# A minibinder against a Rhizopus DUF2470 domain-containing protein

Target sequence: MSDPILPHSPSISAYMSVHEATNLAYVRYFGQVDQATKATFKSLNARQFTLDYTLSDGTTGQVSIPFKTPLTDRQEVRPVLESMAKEAEDALGLVRKEMMFF

Starting binder, 94 residues: SEEEKKADEAEIEAELAKTNFSPEAKEILFHLKSTLMAMKRAYDSTVSSLEAAAKLMGDDAKDLEKFIYVVKKNMGQNIYDLDDFIAKFEKKNQ

Computed backbone of the complex, before any changes:
């Protein structure tokens, strides 16, 4: 019943927050905010993760992106986020500048 | 601060009291979780102060912003790795 991911949200978000190119890909592809020019990973739980974004005109917003299936274990976070990043970046035609997880 | 550290430690003690980990595992987890909470507080304080300075510098902040990026990347990686290690340790010892 408890959310197995939520307690880890601050730690995971701290790591993810600097991966702006990846975060932007999430927002543009999964979030359908094509105009976003900045994005910051803010939080996650077992069902979704949430990012803040900024548009080219300075407008800000927030989007939550659901996982295909709710996560059941902390160890699932890395491979799921990596897989989604690859999908988004491939779809957008982007060259990944840095590896997100090690 | 010493007050925040003691509050964190009390919270961790209460959390561990609800578990069936061995006394030895609880002692290890206490130190690991205490370290993680200290690292998170250091991250928040460090980033907050650096970003405040960058905001005041305005257009002159480019070099500082590069430094802030490096700080966030390195400290964020450390926090992620320790959190991951603790989760793996708990899984193995439960």
């Amino acid at each position: 019943m408890s959310d197995p991911i939520l307690p880890h949200s601050p730690s995971i978000s701290a790591y993810m927050s600097v991966h702006e190119a990846t975060n932007l890909a999430y927002v543009r592809y999964f979030g359908q905010v094509d105009q976003a020019t900045k994005a910051t990973f803010k939080s996650l739980n077992a069902r979704q993760f949430t990012l803040d974004y900024t548009l080219s005109d300075g407008t800000t917003g927030q989007v939550s992106i659901p996982f295909k299936t709710p996560l059941t274990d902390r160890q699932e976070v890395r491979p799921v986020l990596e897989s989604m990043a690859k999908e988004a970046e491939d779809a957008l035609g982007l060259v990944r500048k840095e590896m997100m997880f090690f | 601060s010493e007050e925040e550290k003691k509050a964190d430690e009390a919270e961790i003690e209460a959390e561990l009291a609800k578990t069936n980990f061995s006394p030895e595992a609880k002692e290890i987890l206490f130190h690991l979780k205490s370290t993680l909470m200290a690292m998170k507080r250091a991250y928040d304080s460090t980033v907050s102060s650096l970003e405040a300075a960058a905001k005041l510098m305005g257009d002159d902040a480019k070099d500082l912003e590069k430094f802030i990026y490096v700080v966030k990347k390195n400290m964020g990686q450390n926090i992620y790795d320790l959190d991951d290690f603790i989760a793996k340790f708990e899984k193995k010892n439960q």

The site centres on a helical stretch of the target from His8 to Val18, with Asp73, Arg74, Gln75 and the tail around Phe101 alongside. The binder meets it mainly through helix 3, with support from helix 2. All structures here are computed, and every gain, loss or tie is an estimate rather than a measurement. Each design is compared with its parent, the best design so far.

## Helix 3 and the target's Arg74

The first design is Y80D+K88Y. Binder Tyr80 lies against target Ile12, Tyr15, Arg74 and Phe101, while binder Lys88 rests on Gln75. The modelled interface deteriorates sharply, leaving no reliable pose. A charge on this largely hydrophobic patch is probably costly, though either mutation could be responsible.

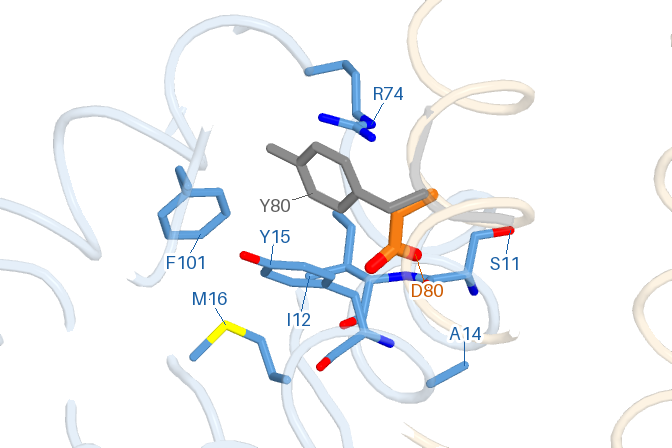
Y80D overlaid on the parent's pose near target Ile12, Tyr15, Arg74 and Phe101, with the old side chain gray, the new orange and the target's residues blue. Each close-up shows one of several predicted models, with close polar atoms joined by dashes; the text counts only contacts that most of the models share.

D83H+D84N replaces two binder aspartates that form salt bridges with target Arg74; Asp83 also hydrogen-bonds to target His8 and touches Ser11. Predicted binding is much weaker. The model cannot place the binder with confidence, plausibly because the arginine loses both acidic partners.

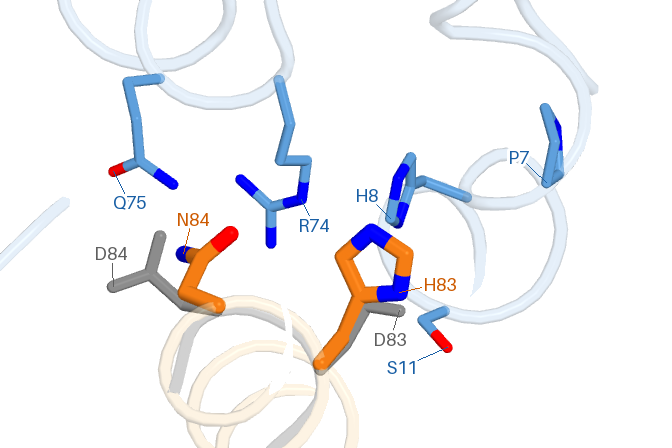
D83H+D84N overlaid on the parent's pose beside target His8, Ser11 and Arg74.

## Helix 2 and the target's Ser11 to Val18

Y43F removes the hydroxyl from a binder ring that sits on target Ala14. The design outperforms the start in silico and becomes the parent. Phe43 reaches target Ser17 as well, binder Lys72 hydrogen-bonds to the Ser17 backbone, and binder Lys40 moves from Ser11 toward Pro10 and Ala14. The smaller side chain may let the helices settle together more comfortably.

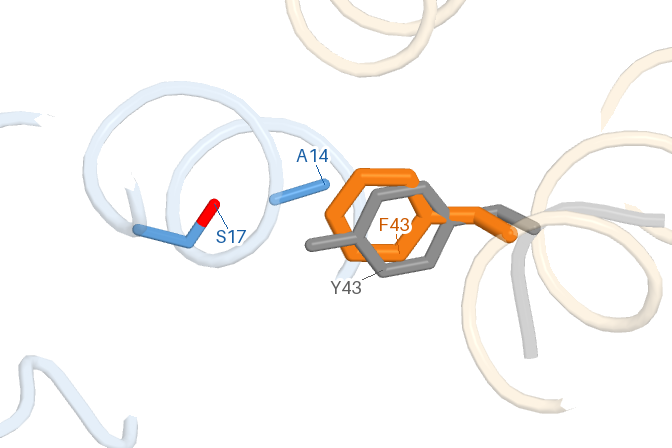
Y43F beside target Ala14 and Ser17.

F43I+D83R changes that ring on target Ala14 and Ser17, together with the aspartate engaging target His8 and Arg74. The modelled interface deteriorates badly, and no dependable pose emerges. An arginine facing Arg74 would be expected to repel it, although losing the ring may also matter.

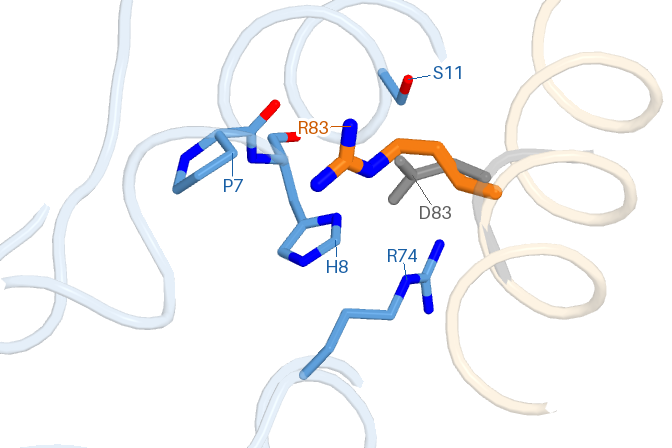
D83R overlaid on the parent's pose near target His8, Ser11 and Arg74.

In Q77M+I79L, the outgoing binder Gln77 grazes target Tyr15 and Phe101, and Ile79 covers Ser11 and Ala14. Predicted binding is stronger, so both mutations are carried forward. Met77 packs against Tyr15, Leu79 keeps Ser11, and binder Lys73 gains a salt bridge to target Glu98. Better packing could explain the gain, but neither mutation is tested alone.

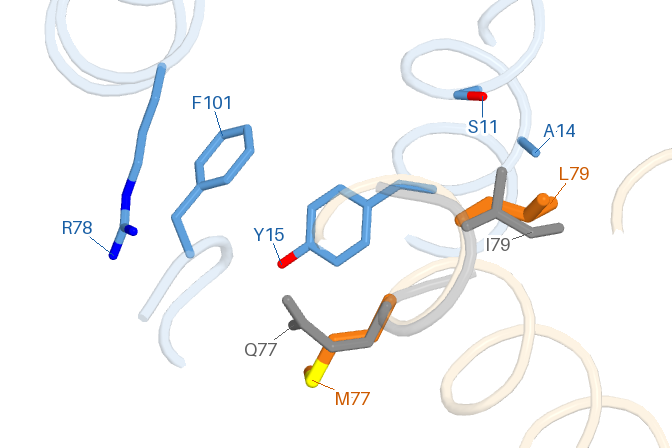
Q77M+I79L among target Ser11, Ala14, Tyr15 and Phe101.

## Along helix 3 and out to its edges

Y69E+K88H alters binder Tyr69, which covers target Val18 and hydrogen-bonds to Glu98, and binder Lys88, which lies on Gln75. It underperforms the parent in silico by a wide margin. Glu69 makes no lasting contact, and His88 only brushes Gln75. Glutamate probably covers a valine poorly and may repel Glu98.

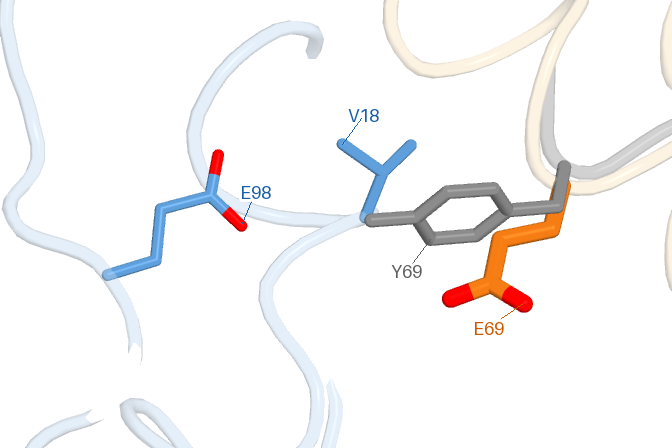
Y69E near target Val18 and Glu98.

L79A+K88E replaces the binder's leucine on target Ser11 and its lysine on Gln75. Predicted binding is far weaker. Both new side chains hardly reach those partners. Alanine likely leaves a gap, and glutamate brings a negative charge into the neighbourhood of target Asp73.

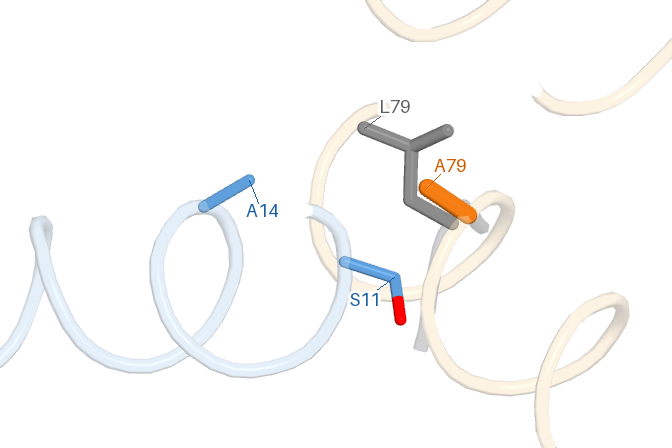
L79A beside target Ser11 and Ala14.

L36T+K91Y changes two peripheral binder residues: Leu36 skims target Ser11, and Lys91 skims Asp73 and Gln75 in this parent. The modelled interface deteriorates severely, with no trustworthy pose. Such light contacts do not explain a loss this large.

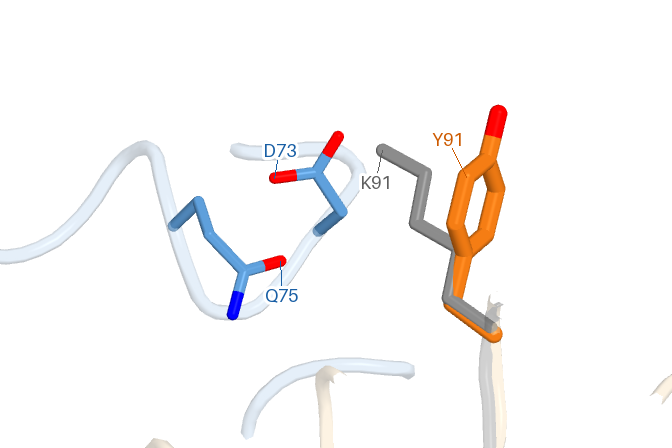
K91Y overlaid on the parent's pose near target Asp73 and Gln75.

L79V+K88A shortens the binder side chains on target Ser11 and Gln75. In silico it greatly underperforms the parent, and its placement is uncertain. Valine may be too short where leucine and isoleucine fit, but the loss of Lys88 clouds that reading.

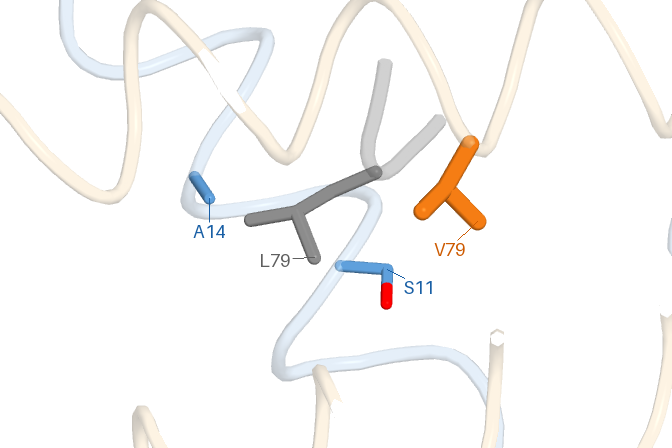
L79V beside target Ser11 and Ala14.

## Around the target's Pro10 and Tyr15

K40L+M77Q replaces binder Lys40, which touches target Pro10, and reverts Met77, which packs against Tyr15. The modelled interface improves, and this becomes the parent. Leu40 stays on Pro10, while Gln77 only grazes target Tyr15 and Phe102. Leucine may suit the nonpolar proline ring better than lysine does, though the paired change prevents assigning credit. Methionine at 77 is evidently dispensable here.

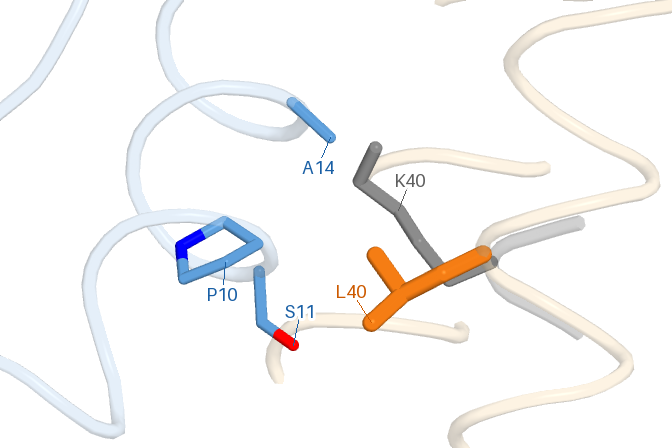
K40L near target Pro10, Ser11 and Ala14.

F43H+Y80V changes the binder ring on target Ala14 and the tyrosine that contacts Ile12, Tyr15 and Phe102 and hydrogen-bonds to Arg74. Predicted binding is stronger, and both mutations are kept. His43 still meets Ala14. Val80 gives up the side-chain contacts with Arg74 but retains the hydrophobic partners and a backbone hydrogen bond to that arginine. Binder Gln77 gains a hydrogen bond to the target's Phe101 backbone, perhaps because valine leaves the tail more room.

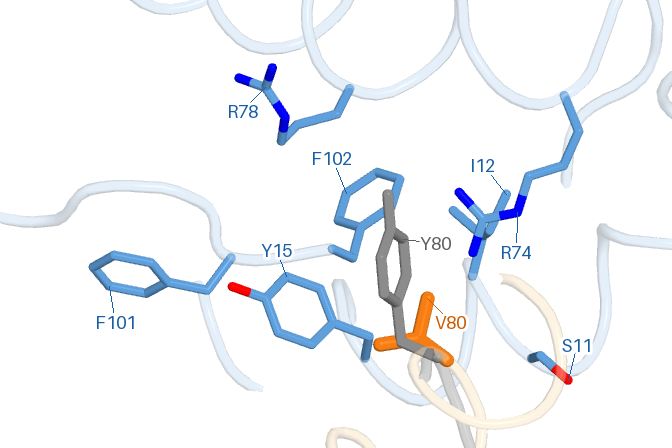
Y80V among target Ile12, Tyr15, Arg74, Phe101 and Phe102.

L79I+V80W modifies the binder's leucine on target Ser11 and its valine on Ile12, Tyr15 and Phe102. Predicted binding is essentially unchanged, so the parent stays. Ile79 adds target Ala14, and Trp80 reaches further, to target Val77 and Arg78. Meanwhile, binder Gln77 loses its packing on Tyr15 and its bond to Phe101, so the gains and losses may cancel.

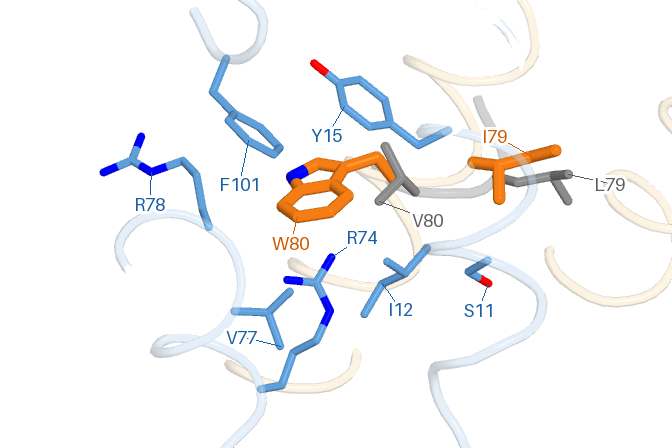
L79I+V80W among target Ser11, Ile12, Tyr15, Arg74, Val77, Arg78 and Phe101.

## The target's His8 and Arg74

L40V+D83V puts valine in place of the binder's leucine on target Pro10 and its aspartate between His8 and Arg74. The modelled interface deteriorates greatly, and the pose becomes unreliable. Valine can supply neither the hydrogen bond nor the salt bridge, a likely cause, though the shorter residue at 40 could contribute.

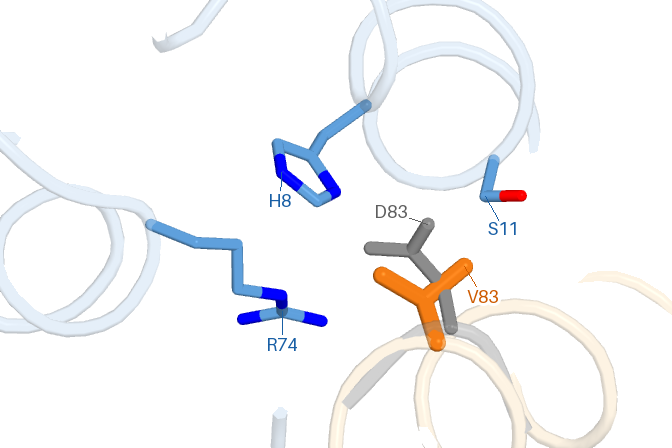
D83V overlaid on the parent's pose beside target His8, Ser11 and Arg74.

D83Q+K88L changes the same aspartate and the binder's lysine on target Gln75. It heavily underperforms in silico, without a convincing placement. Glutamine can hydrogen-bond but is longer and neutral, suggesting that polarity alone is insufficient at 83, subject to the accompanying change at 88.

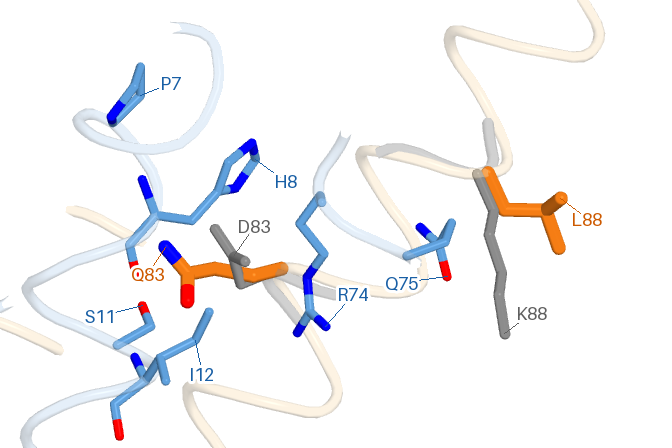
D83Q+K88L overlaid on the parent's pose near target His8, Arg74 and Gln75.

V80Y+D83L restores tyrosine where binder Val80 meets target Ile12, Tyr15 and Phe102, and replaces Asp83 at His8 and Arg74. Predicted binding is much weaker, again with no settled pose. Earlier parents accommodate Tyr80, so the lost carboxylate is the likelier cause.

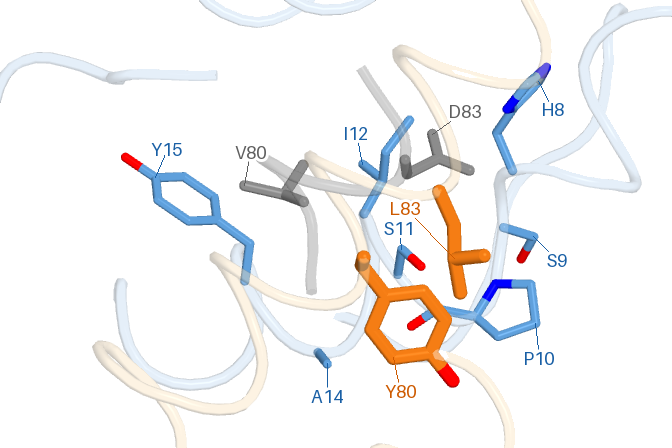
V80Y+D83L overlaid on the parent's pose near target His8, Ser11, Ile12 and Tyr15.

## The target's tail and Asp73

Q77Y+K91R replaces binder Gln77, which touches target Tyr15 and hydrogen-bonds to the Phe101 backbone, and Lys91, which here forms a salt bridge with Asp73. The modelled interface deteriorates, and the parent is retained. Tyr77 packs against Tyr15 and Phe101 without the hydrogen bond, while Arg91 rests on target Gln75 without the salt bridge. The new packing apparently fails to repay those polar losses.

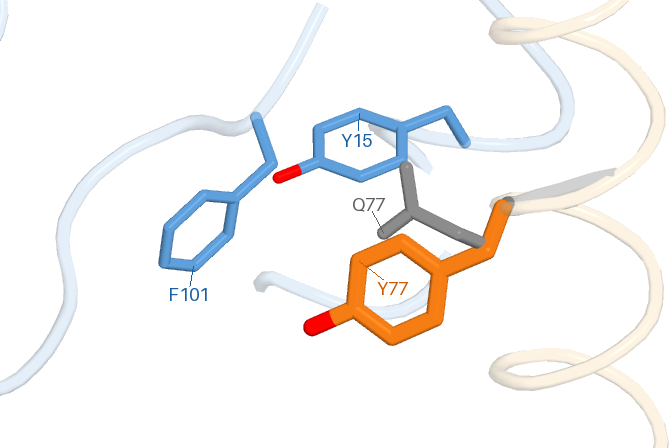
Q77Y beside target Tyr15 and Phe101.

## What the target wants

The best design is the one produced by F43H+Y80V, which differs from the start by K40L+Y43H+I79L+Y80V. Its predicted binding is far stronger than the start's, and its interface is modelled with confidence.

Final sequence: SEEEKKADEAEIEAELAKTNFSPEAKEILFHLKSTLMAMLRAHDSTVSSLEAAAKLMGDDAKDLEKFIYVVKKNMGQNLVDLDDFIAKFEKKNQ

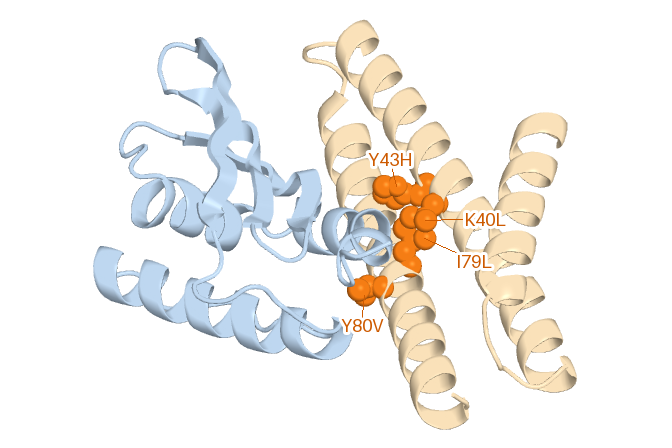
The final complex, with the target pale blue, the binder pale orange and side chains that differ from the start as orange spheres.

The predictions most consistently favor binder Asp83, which links target His8 and Arg74, with Asp84 and Ala87 also meeting that arginine. Every replacement of Asp83 accompanies a large loss, although each comes with a second mutation.

Beside this polar anchor, they favor a hydrophobic residue at binder position 80 against target Ile12, Tyr15 and the tail. Valine suffices, and tyrosine and tryptophan also fit. Leucine or isoleucine at 79 suits target Ser11, leucine at 40 suits Pro10, and histidine or phenylalanine at 43 suits Ala14.

At the edges, the models favor keeping binder Tyr69 and Lys72 on target Val18, Gln77 by the Phe101 backbone, Lys88 on Gln75 and Lys91 near Asp73. On the evidence of paired mutations, avoid acids at binder positions 69 and 80, short side chains at 79, replacing Lys88, and above all removing the negative charge at 83.